# Fitting a nanobody to the helicase SUV3

A tyrosine stands among lysines and arginines on a helix of DExH16, or SUV3, a mitochondrial ATP-dependent RNA helicase from Arabidopsis thaliana. The surface around it is our target, and the binder is a nanobody. All structures and outcomes here are computed rather than measured, with binding predicted from a model's assessment of the interface.

Target sequence: LVEDILKVTGDDVEVHTYERLSPLVPLKVPVSSVSSIKTGDCLVTFSRKDIYAYKKTIERAGKHLCSVVYGSLPPETRTAQATRFNDETNDFDVLVASDAIGMGLNLNISRIIFSTLQKYDGSETRDLTVSEIKQIAGRAGRFQSKFPIGEVTCLHKEDLPLLHSSLKSPSPILERAGLFPTFDLLS

Starting nanobody: DVQLVESGGGLVQPGGSLRLSCAASGFTFSEYAVGWFRQAPGKEREFIGAISWSGYDTYYAVSEKGRFTISRDNSKNTLYLQMNSLRPEDTAVYYCAAGEYSDTLDFEYDYWGQGTLVTVSS

Backbone model:
Amino acid sequence: LVEDILKVTGDDVEVHTYERLSPLVPLKVPVSSVSSIKTGDCLVTFSRKDIYAYKKTIERAGKHLCSVVYGSLPPETRTAQATRFNDETNDFDVLVASDAIGMGLNLNISRIIFSTLQKYDGSETRDLTVSEIKQIAGRAGRFQSKFPIGEVTCLHKEDLPLLHSSLKSPSPILERAGLFPTFDLLS
Amino acid sequence: DVQLVESGGGLVQPGGSLRLSCAASGFTFSEYAVGWFRQAPGKEREFIGAISWSGYDTYYAVSEKGRFTISRDNSKNTLYLQMNSLRPEDTAVYYCAAGEYSDTLDFEYDYWGQGTLVTVSS
């Protein structure tokens, strides 16, 4: 635990240890070209239009096929997409997904790639919160999976500072649970 | 001029089969996702399913449960809908649609056909 805190002052690579069973590695270089997409990548975006635009762009390069996951997919379809992504016997080895992928699906993601760090929340376009960034990034790598070490980066170099600073910050939701003597603790 | 022209509609008995075609012109068909919709009298337009630009992915509304098959032939700029085991409730006007980034119920479709009537009646 103490060693993990000391590594935060270091350098180019940071390991998060807050309740995470597998390491998460923030990368210093963006994925700026389709040629840099690789097996196990999950490109995260925040509109269905962009999901299918990225899927088309990646597939047109001819090296990968993409599964898709987002909240308004029917449950059976969402499960089939996840199963296809995890299946090593086909070419659907890249995932394009929204932040609404937290339904207990087992997704063997090697690297999370943020297409943007902003989302439309139903009323305005805003930056992702620290908690949102950590939750999404934390989907890379899973203990006892084929990708036990997760990586995270962005499409755009300009987003890397916010990504890195967010991954170093305590989660606002975790901070409220831990820093407030919450109503549960005081009552 | 962009055109999507459906054909193959008509009268069919319950339990029968029908194959609809949608001929596309005026745009690069192979770069678009394409889908089928239908609208029964007095009902909202209903998504049937779609197929991706490359044909590698197909997506069907849950209600169709394997009776319908969508396919495309990019060399002929044509989308198909094979309908089997037809029921009276399948009576509707059937529309094809194309969207550069659409292959789900919620996506914007840029171009629409005029529709072809399918009547399932004994």

Each round mutates the best design so far, the incumbent. Numbering runs sequentially along each chain, not by an antibody scheme.

## Round 1: A33D and L105I

Binder residues Ala33, in CDR1, and Leu105, in CDR3, begin without steady target contacts. With aspartate and isoleucine in their places, the nanobody is less likely to bind, by the model. It has no reliable pose, so the cause is unclear, and the starting design stays.

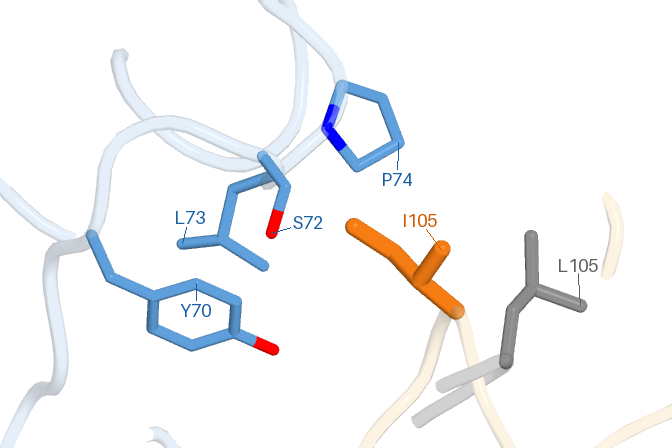
L105I near target Tyr70, Ser72, Leu73 and Pro74, with the old side chain gray, the new one orange and the target's residues blue. In every panel, a dashed line is a polar contact in that particular model; the text counts only contacts that most of the models share.

## Round 2: W53D, Y56W and Y59F

Three CDR2 aromatics change. Trp53 rests against target Lys56, Glu59 and Arg60, Tyr56 against target Leu65, and Tyr59 against target Leu73.

The model rates binding as less likely and cannot place the mutant with confidence. Trading a broad ring for a small acid may cost packing, though any of the three could be responsible.

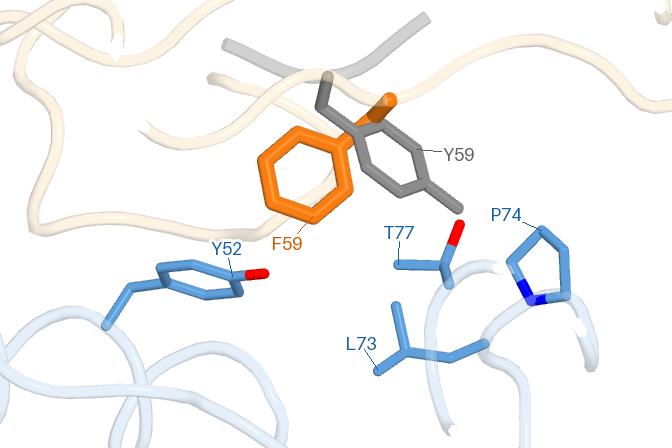
Y59F beside target Tyr52, Leu73, Pro74 and Thr77.

## Round 3: A33D and T104Y

A33D returns, paired with a tyrosine in place of CDR3's Thr104, which grazes target Tyr52 and Tyr70. This pair lowers the predicted chance of binding. No trustworthy pose emerges to explain why, and the incumbent is unchanged.

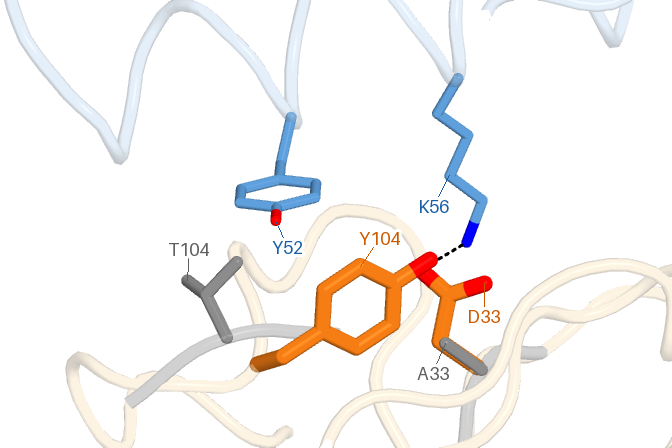
T104Y and A33D with target Tyr52 and Lys56, the old binder overlaid on the new pose.

## Round 4: A33D, D103E and T104P

A33D now accompanies mutations at binder Asp103, which packs and hydrogen-bonds with target Tyr52, and its lightly engaged neighbor Thr104. By the model, binding is about as likely as before, so the starting design remains.

In a shifted pose, binder Glu103 forms a salt bridge with target Arg48, and Pro104 leans on target Tyr52. Binder Glu100 loses its bridge to target Lys56, perhaps cancelling the gain.

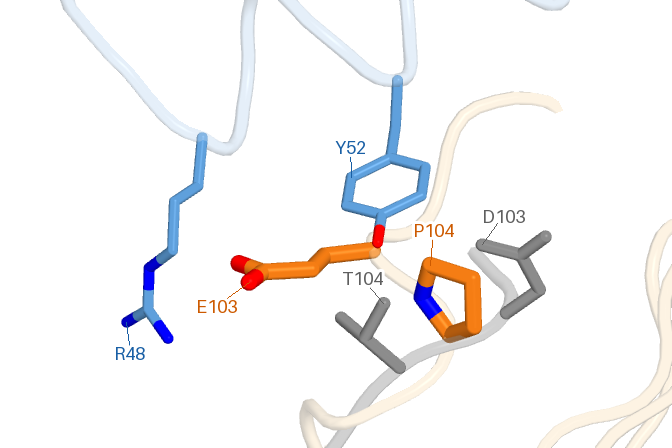
D103E and T104P with target Arg48 and Tyr52, the old binder overlaid on the new pose.

## Round 5: A33E, Y59W, T104Y and Y109S

Of these binder residues, Tyr59 lies against target Leu73 and Thr104 brushes the surface, while Ala33 and Tyr109 have no lasting partner. The mutant is more likely to bind, by the model, and becomes the incumbent.

Its Tyr104 reaches target Leu73 and Thr77 and hydrogen-bonds to Gln81. The other new side chains make little or no contact, so the ring's longer reach is a plausible explanation, though it is not tested alone.

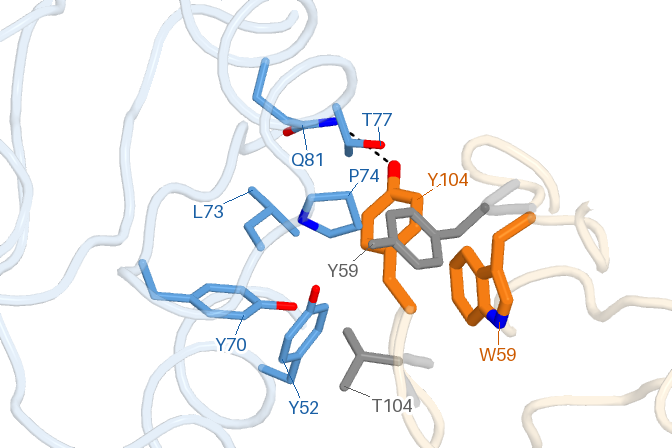
T104Y and Y59W among target Tyr52, Leu73, Thr77 and Gln81.

## Round 6: D57L, Y101Q and D103V

In the incumbent, Asp57 of CDR2 forms salt bridges with target Lys55 and Arg84. In CDR3, Asp103 pairs with target Arg48, and Tyr101 touches target Lys49 and Tyr52.

Binding becomes far less likely in the prediction, with no dependable pose. Hydrophobic side chains cannot replace salt bridges, which probably matters on so basic a surface, although the lost ring may also count.

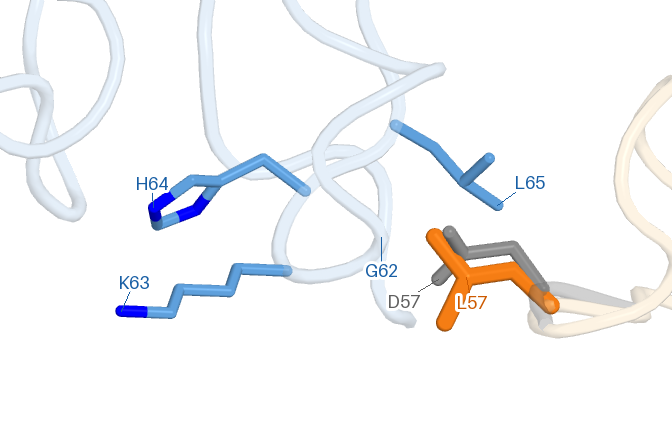
D57L with target Gly62, Lys63, His64 and Leu65, the old binder overlaid on the new pose.

## Round 7: E33Q, Y101V, Y104L and D106Q

Two binder acids turn neutral: Glu33, which skims target Lys56, and Asp106, which pairs with target Arg48. CDR3 also gives up the rings of Tyr101, against target Lys49 and Tyr52, and Tyr104, against target Leu73 and Thr77.

The model finds this version less likely to bind. It docks differently, with Leu104 on a patch including target Val34, Ile37, Ile58 and Leu155. Shedding both charges and rings may spoil the match to the original site.

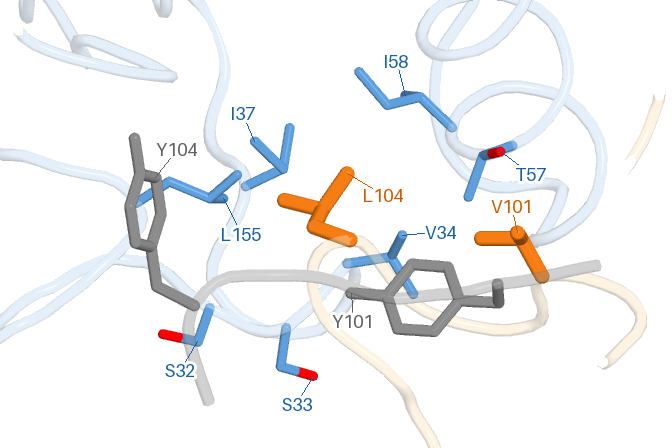
Y104L and Y101V with target Val34, Ile37, Thr57, Ile58 and Leu155, the old binder overlaid on the new pose.

## Round 8: E33D, Y56H and S109Y

Still working from round 5, this round shortens binder Glu33 near target Lys56, replaces Tyr56 on target Leu65, and restores tyrosine at the unengaged Ser109. The predicted likelihood of binding falls.

Binder Asp33 gains a salt bridge to target Lys56 and His56 keeps the packing, while binder Glu108 loses its bridge to target Lys49. These mixed changes do not clearly explain the decline.

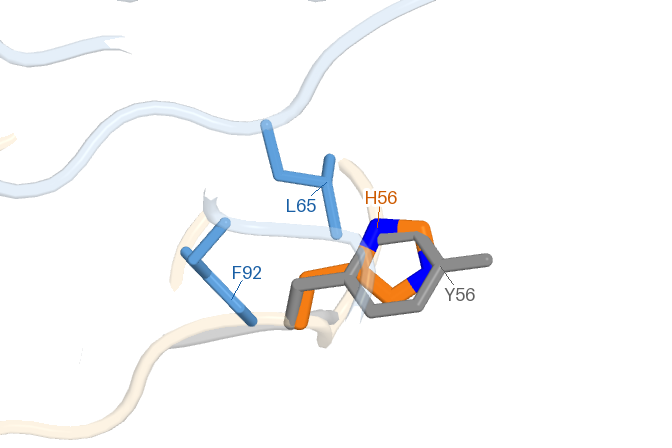
Y56H next to target Leu65 and Phe92.

## Round 9: S30D, E33D, Y56R and Y104F

In CDR1, Ser30 has no stable contact and Glu33 only a glancing one. Binder Tyr56 sits on target Leu65, and Tyr104 hydrogen-bonds to target Gln81. Together the four mutations make binding more likely, by the model, and all carry forward.

Binder Phe104 now packs against target Tyr52 and Val68, with a backbone hydrogen bond to that tyrosine. Arg56 still covers target Leu65. Neither new aspartate has a steady partner, so the reseated ring may be what helps, though long-range attraction could contribute.

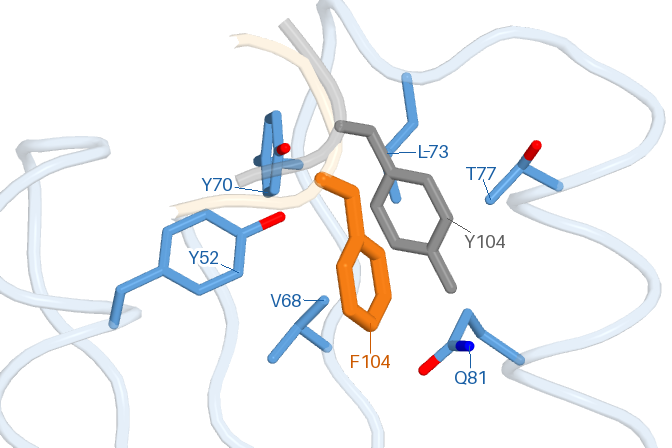
Y104F among target Tyr52, Val68, Leu73, Thr77 and Gln81.

## Round 10: R56H and E108Q

Histidine replaces binder Arg56 on target Leu65, and glutamine replaces CDR3's Glu108, currently without a partner. The result is a new incumbent, which the model considers more likely to bind.

His56 also rests on target Leu65, Gln108 stays free, and binder Asp57 slips off target Phe92. Nothing in these contacts accounts for the gain.

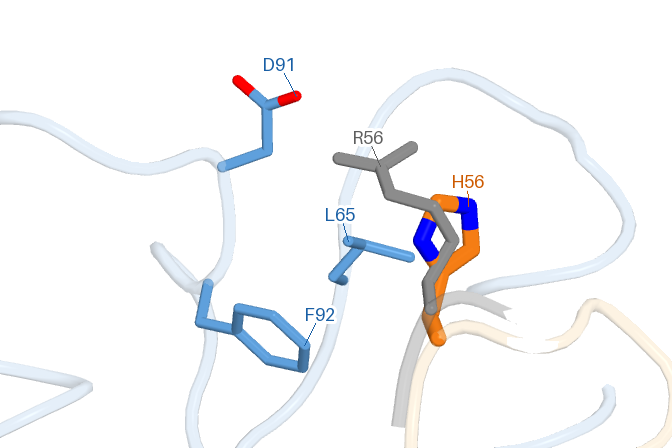
R56H with target Leu65, Asp91 and Phe92.

## Round 11: W53H and L105I

Binder Trp53 spans target Lys56, Glu59 and Arg60, and Leu105 by now nestles among target Arg48, Tyr70, Ser72 and Leu73. Mutating both leaves the nanobody less likely to bind in the model's view.

His53 hydrogen-bonds to target Glu59 but no longer covers Arg60, and Ile105 misses target Leu73. A smaller ring and a differently branched chain may each fit less snugly. Neither is kept.

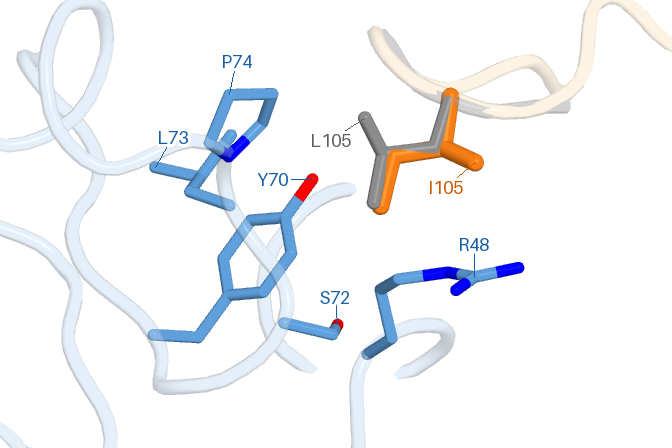
L105I among target Arg48, Tyr70, Ser72 and Leu73.

## Round 12: S52Y, H56R and F104Y

CDR2's Ser52 has no regular contact, His56 lies on target Leu65, and CDR3's Phe104 meets target Tyr52 and Val68. The modelled chance of binding rises with this trio, which is adopted.

The binder's own Tyr52 now packs along target Lys55. Its Tyr104 keeps the phenylalanine's contacts, touches target Gln81 and hydrogen-bonds to Arg84. Tyrosine seems suited to these partly greasy, partly polar spots, but the credit cannot be divided.

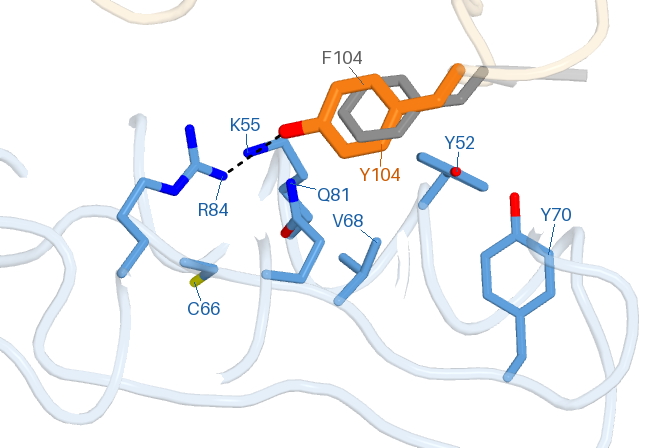
F104Y with target Tyr52, Val68, Gln81 and Arg84.

## Round 13: Q108E

A single mutation restores the charge at binder Gln108, which has no steady hold on the target. The model sees binding as roughly equally likely, and glutamine stays. Glu108 finds no partner either, suggesting that charge here matters little in this pose.

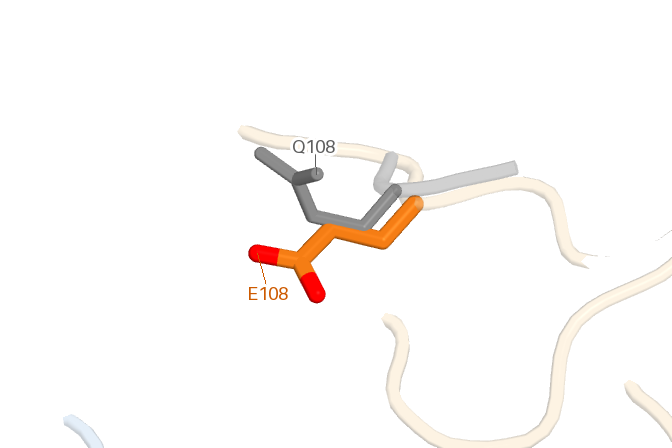
Q108E, with no target residue near enough to draw.

## Round 14: Y52E and S54H

Binder Tyr52, lying along target Lys55, becomes glutamate, and its unengaged CDR2 neighbor Ser54 becomes histidine. By the model, the mutant is slightly less likely to bind.

Glu52 forms a salt bridge with target Lys55 but sits near the like charge of target Glu59. His54 hydrogen-bonds to that same glutamate. Repulsion or the missing ring may outweigh the new bonds.

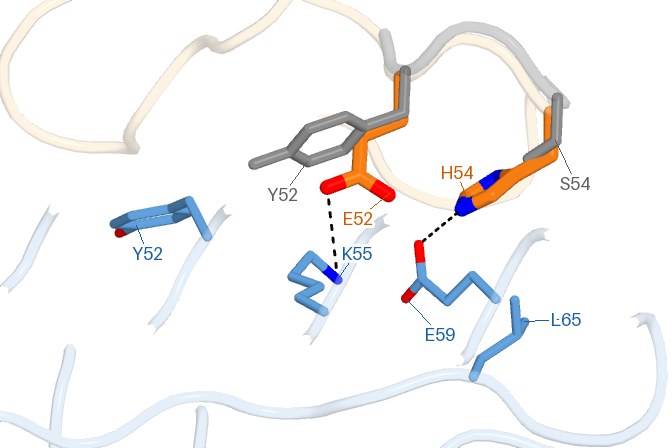
Y52E and S54H facing target Tyr52, Lys55, Glu59 and Leu65.

## Round 15: S54H

Now binder Ser54, still without a partner, changes alone. Binding is predicted to be slightly more likely, and the mutation joins the incumbent.

His54 hydrogen-bonds to target Glu59 and packs against it and Leu65, apparently spanning a gap that serine cannot. This also points to Y52E as the liability in the previous round.

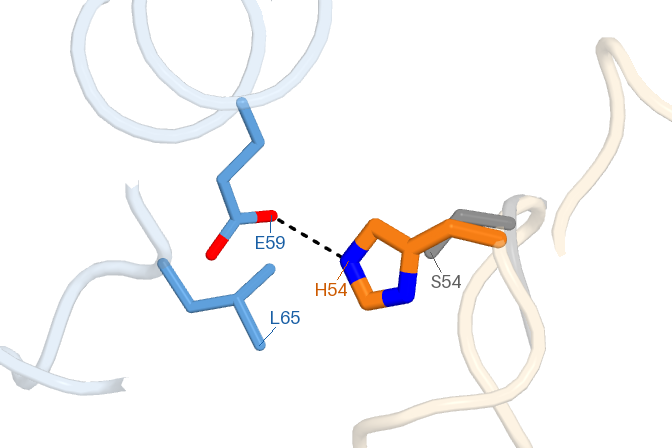
S54H beside target Glu59 and Leu65.

## Round 16: Y52T

Threonine replaces the binder's Tyr52, whose ring flanks target Lys55. That makes the design less likely to bind, according to the model. Thr52 makes no sustained contact, which supports the idea that this position needs enough bulk to reach the lysine's hydrocarbon stem. Tyrosine stays.

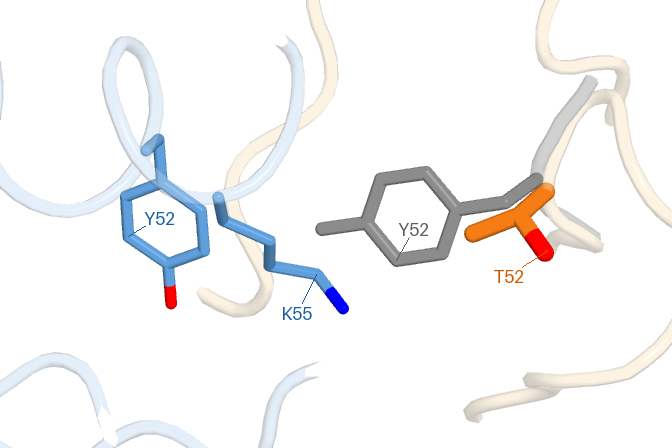
Binder mutation Y52T near target Tyr52 and Lys55.

## Round 17: Y52S, H54Y and Q108E

Binder Tyr52, against target Lys55, reverts to serine, and the free Gln108 to glutamate. His54, bonded to target Glu59, becomes tyrosine. The model judges this combination far less likely to bind.

Binder Tyr54 hydrogen-bonds to target Lys55 and reaches Phe92, but Ser52 has no partner. Binder Asp57 loses its bridge to target Lys55, and Trp53 and Arg56 both lose packing. Removing one ring while enlarging another may unsettle much of CDR2.

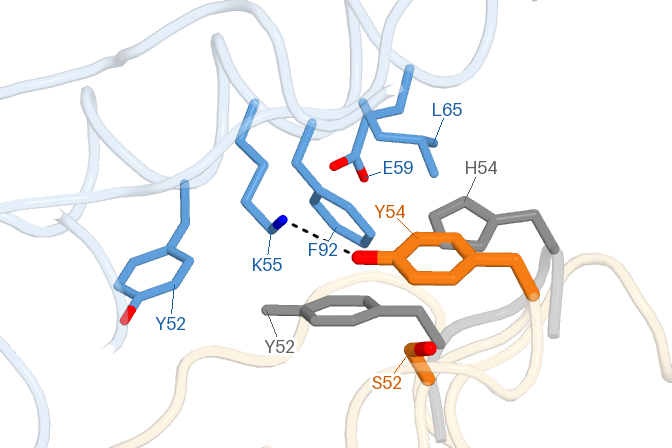
H54Y and Y52S with target Tyr52, Lys55, Glu59, Leu65 and Phe92.

## What this target wants

The best design is that of round 15, far more likely to bind than the start, by the model. It carries S30D, A33D, S52Y, S54H, Y56R, Y59W, T104Y, E108Q and Y109S.

Final sequence: DVQLVESGGGLVQPGGSLRLSCAASGFTFDEYDVGWFRQAPGKEREFIGAIYWHGRDTWYAVSEKGRFTISRDNSKNTLYLQMNSLRPEDTAVYYCAAGEYSDYLDFQSDYWGQGTLVTVSS

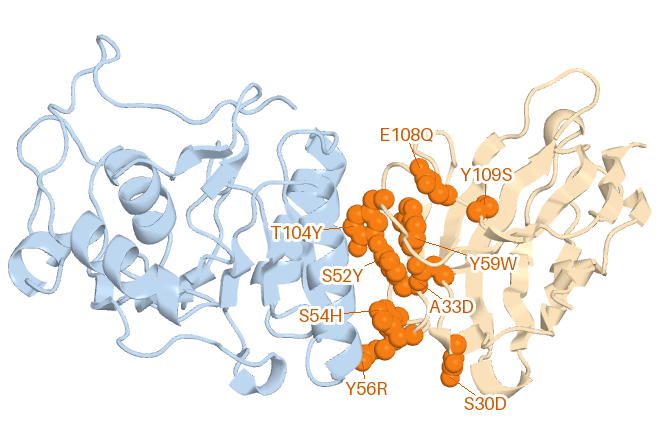
The final complex, with the target pale blue, the binder pale orange and side chains that differ from the start as orange spheres.

The final interface is confidently predicted and rests mainly on CDR2 and CDR3. The predictions favor acids facing the target's bases: binder Asp57 with target Lys55 and Arg84, and binder Asp103 with target Arg48. Beside target Tyr52 and Val68 they favor an aromatic at binder position 104, followed by a leucine that reaches target Tyr70 and Leu73. These preferences are inferred from grouped mutations.

In CDR2, single mutations support a tyrosine at 52 against target Lys55 and, more modestly, a histidine at 54 bonding to target Glu59. Binder Trp53 supplies a broad ring over target Glu59 and Arg60. Position 56 covers target Leu65 with several side chains, and arginine there can also pair with target Asp91.

The predictions argue against stripping out the paired acids, shrinking the contacting rings, or putting an acid at binder position 52, close to target Glu59. Basic as this surface is, they favor charge pairs surrounded by close aromatic packing over added negative charge alone.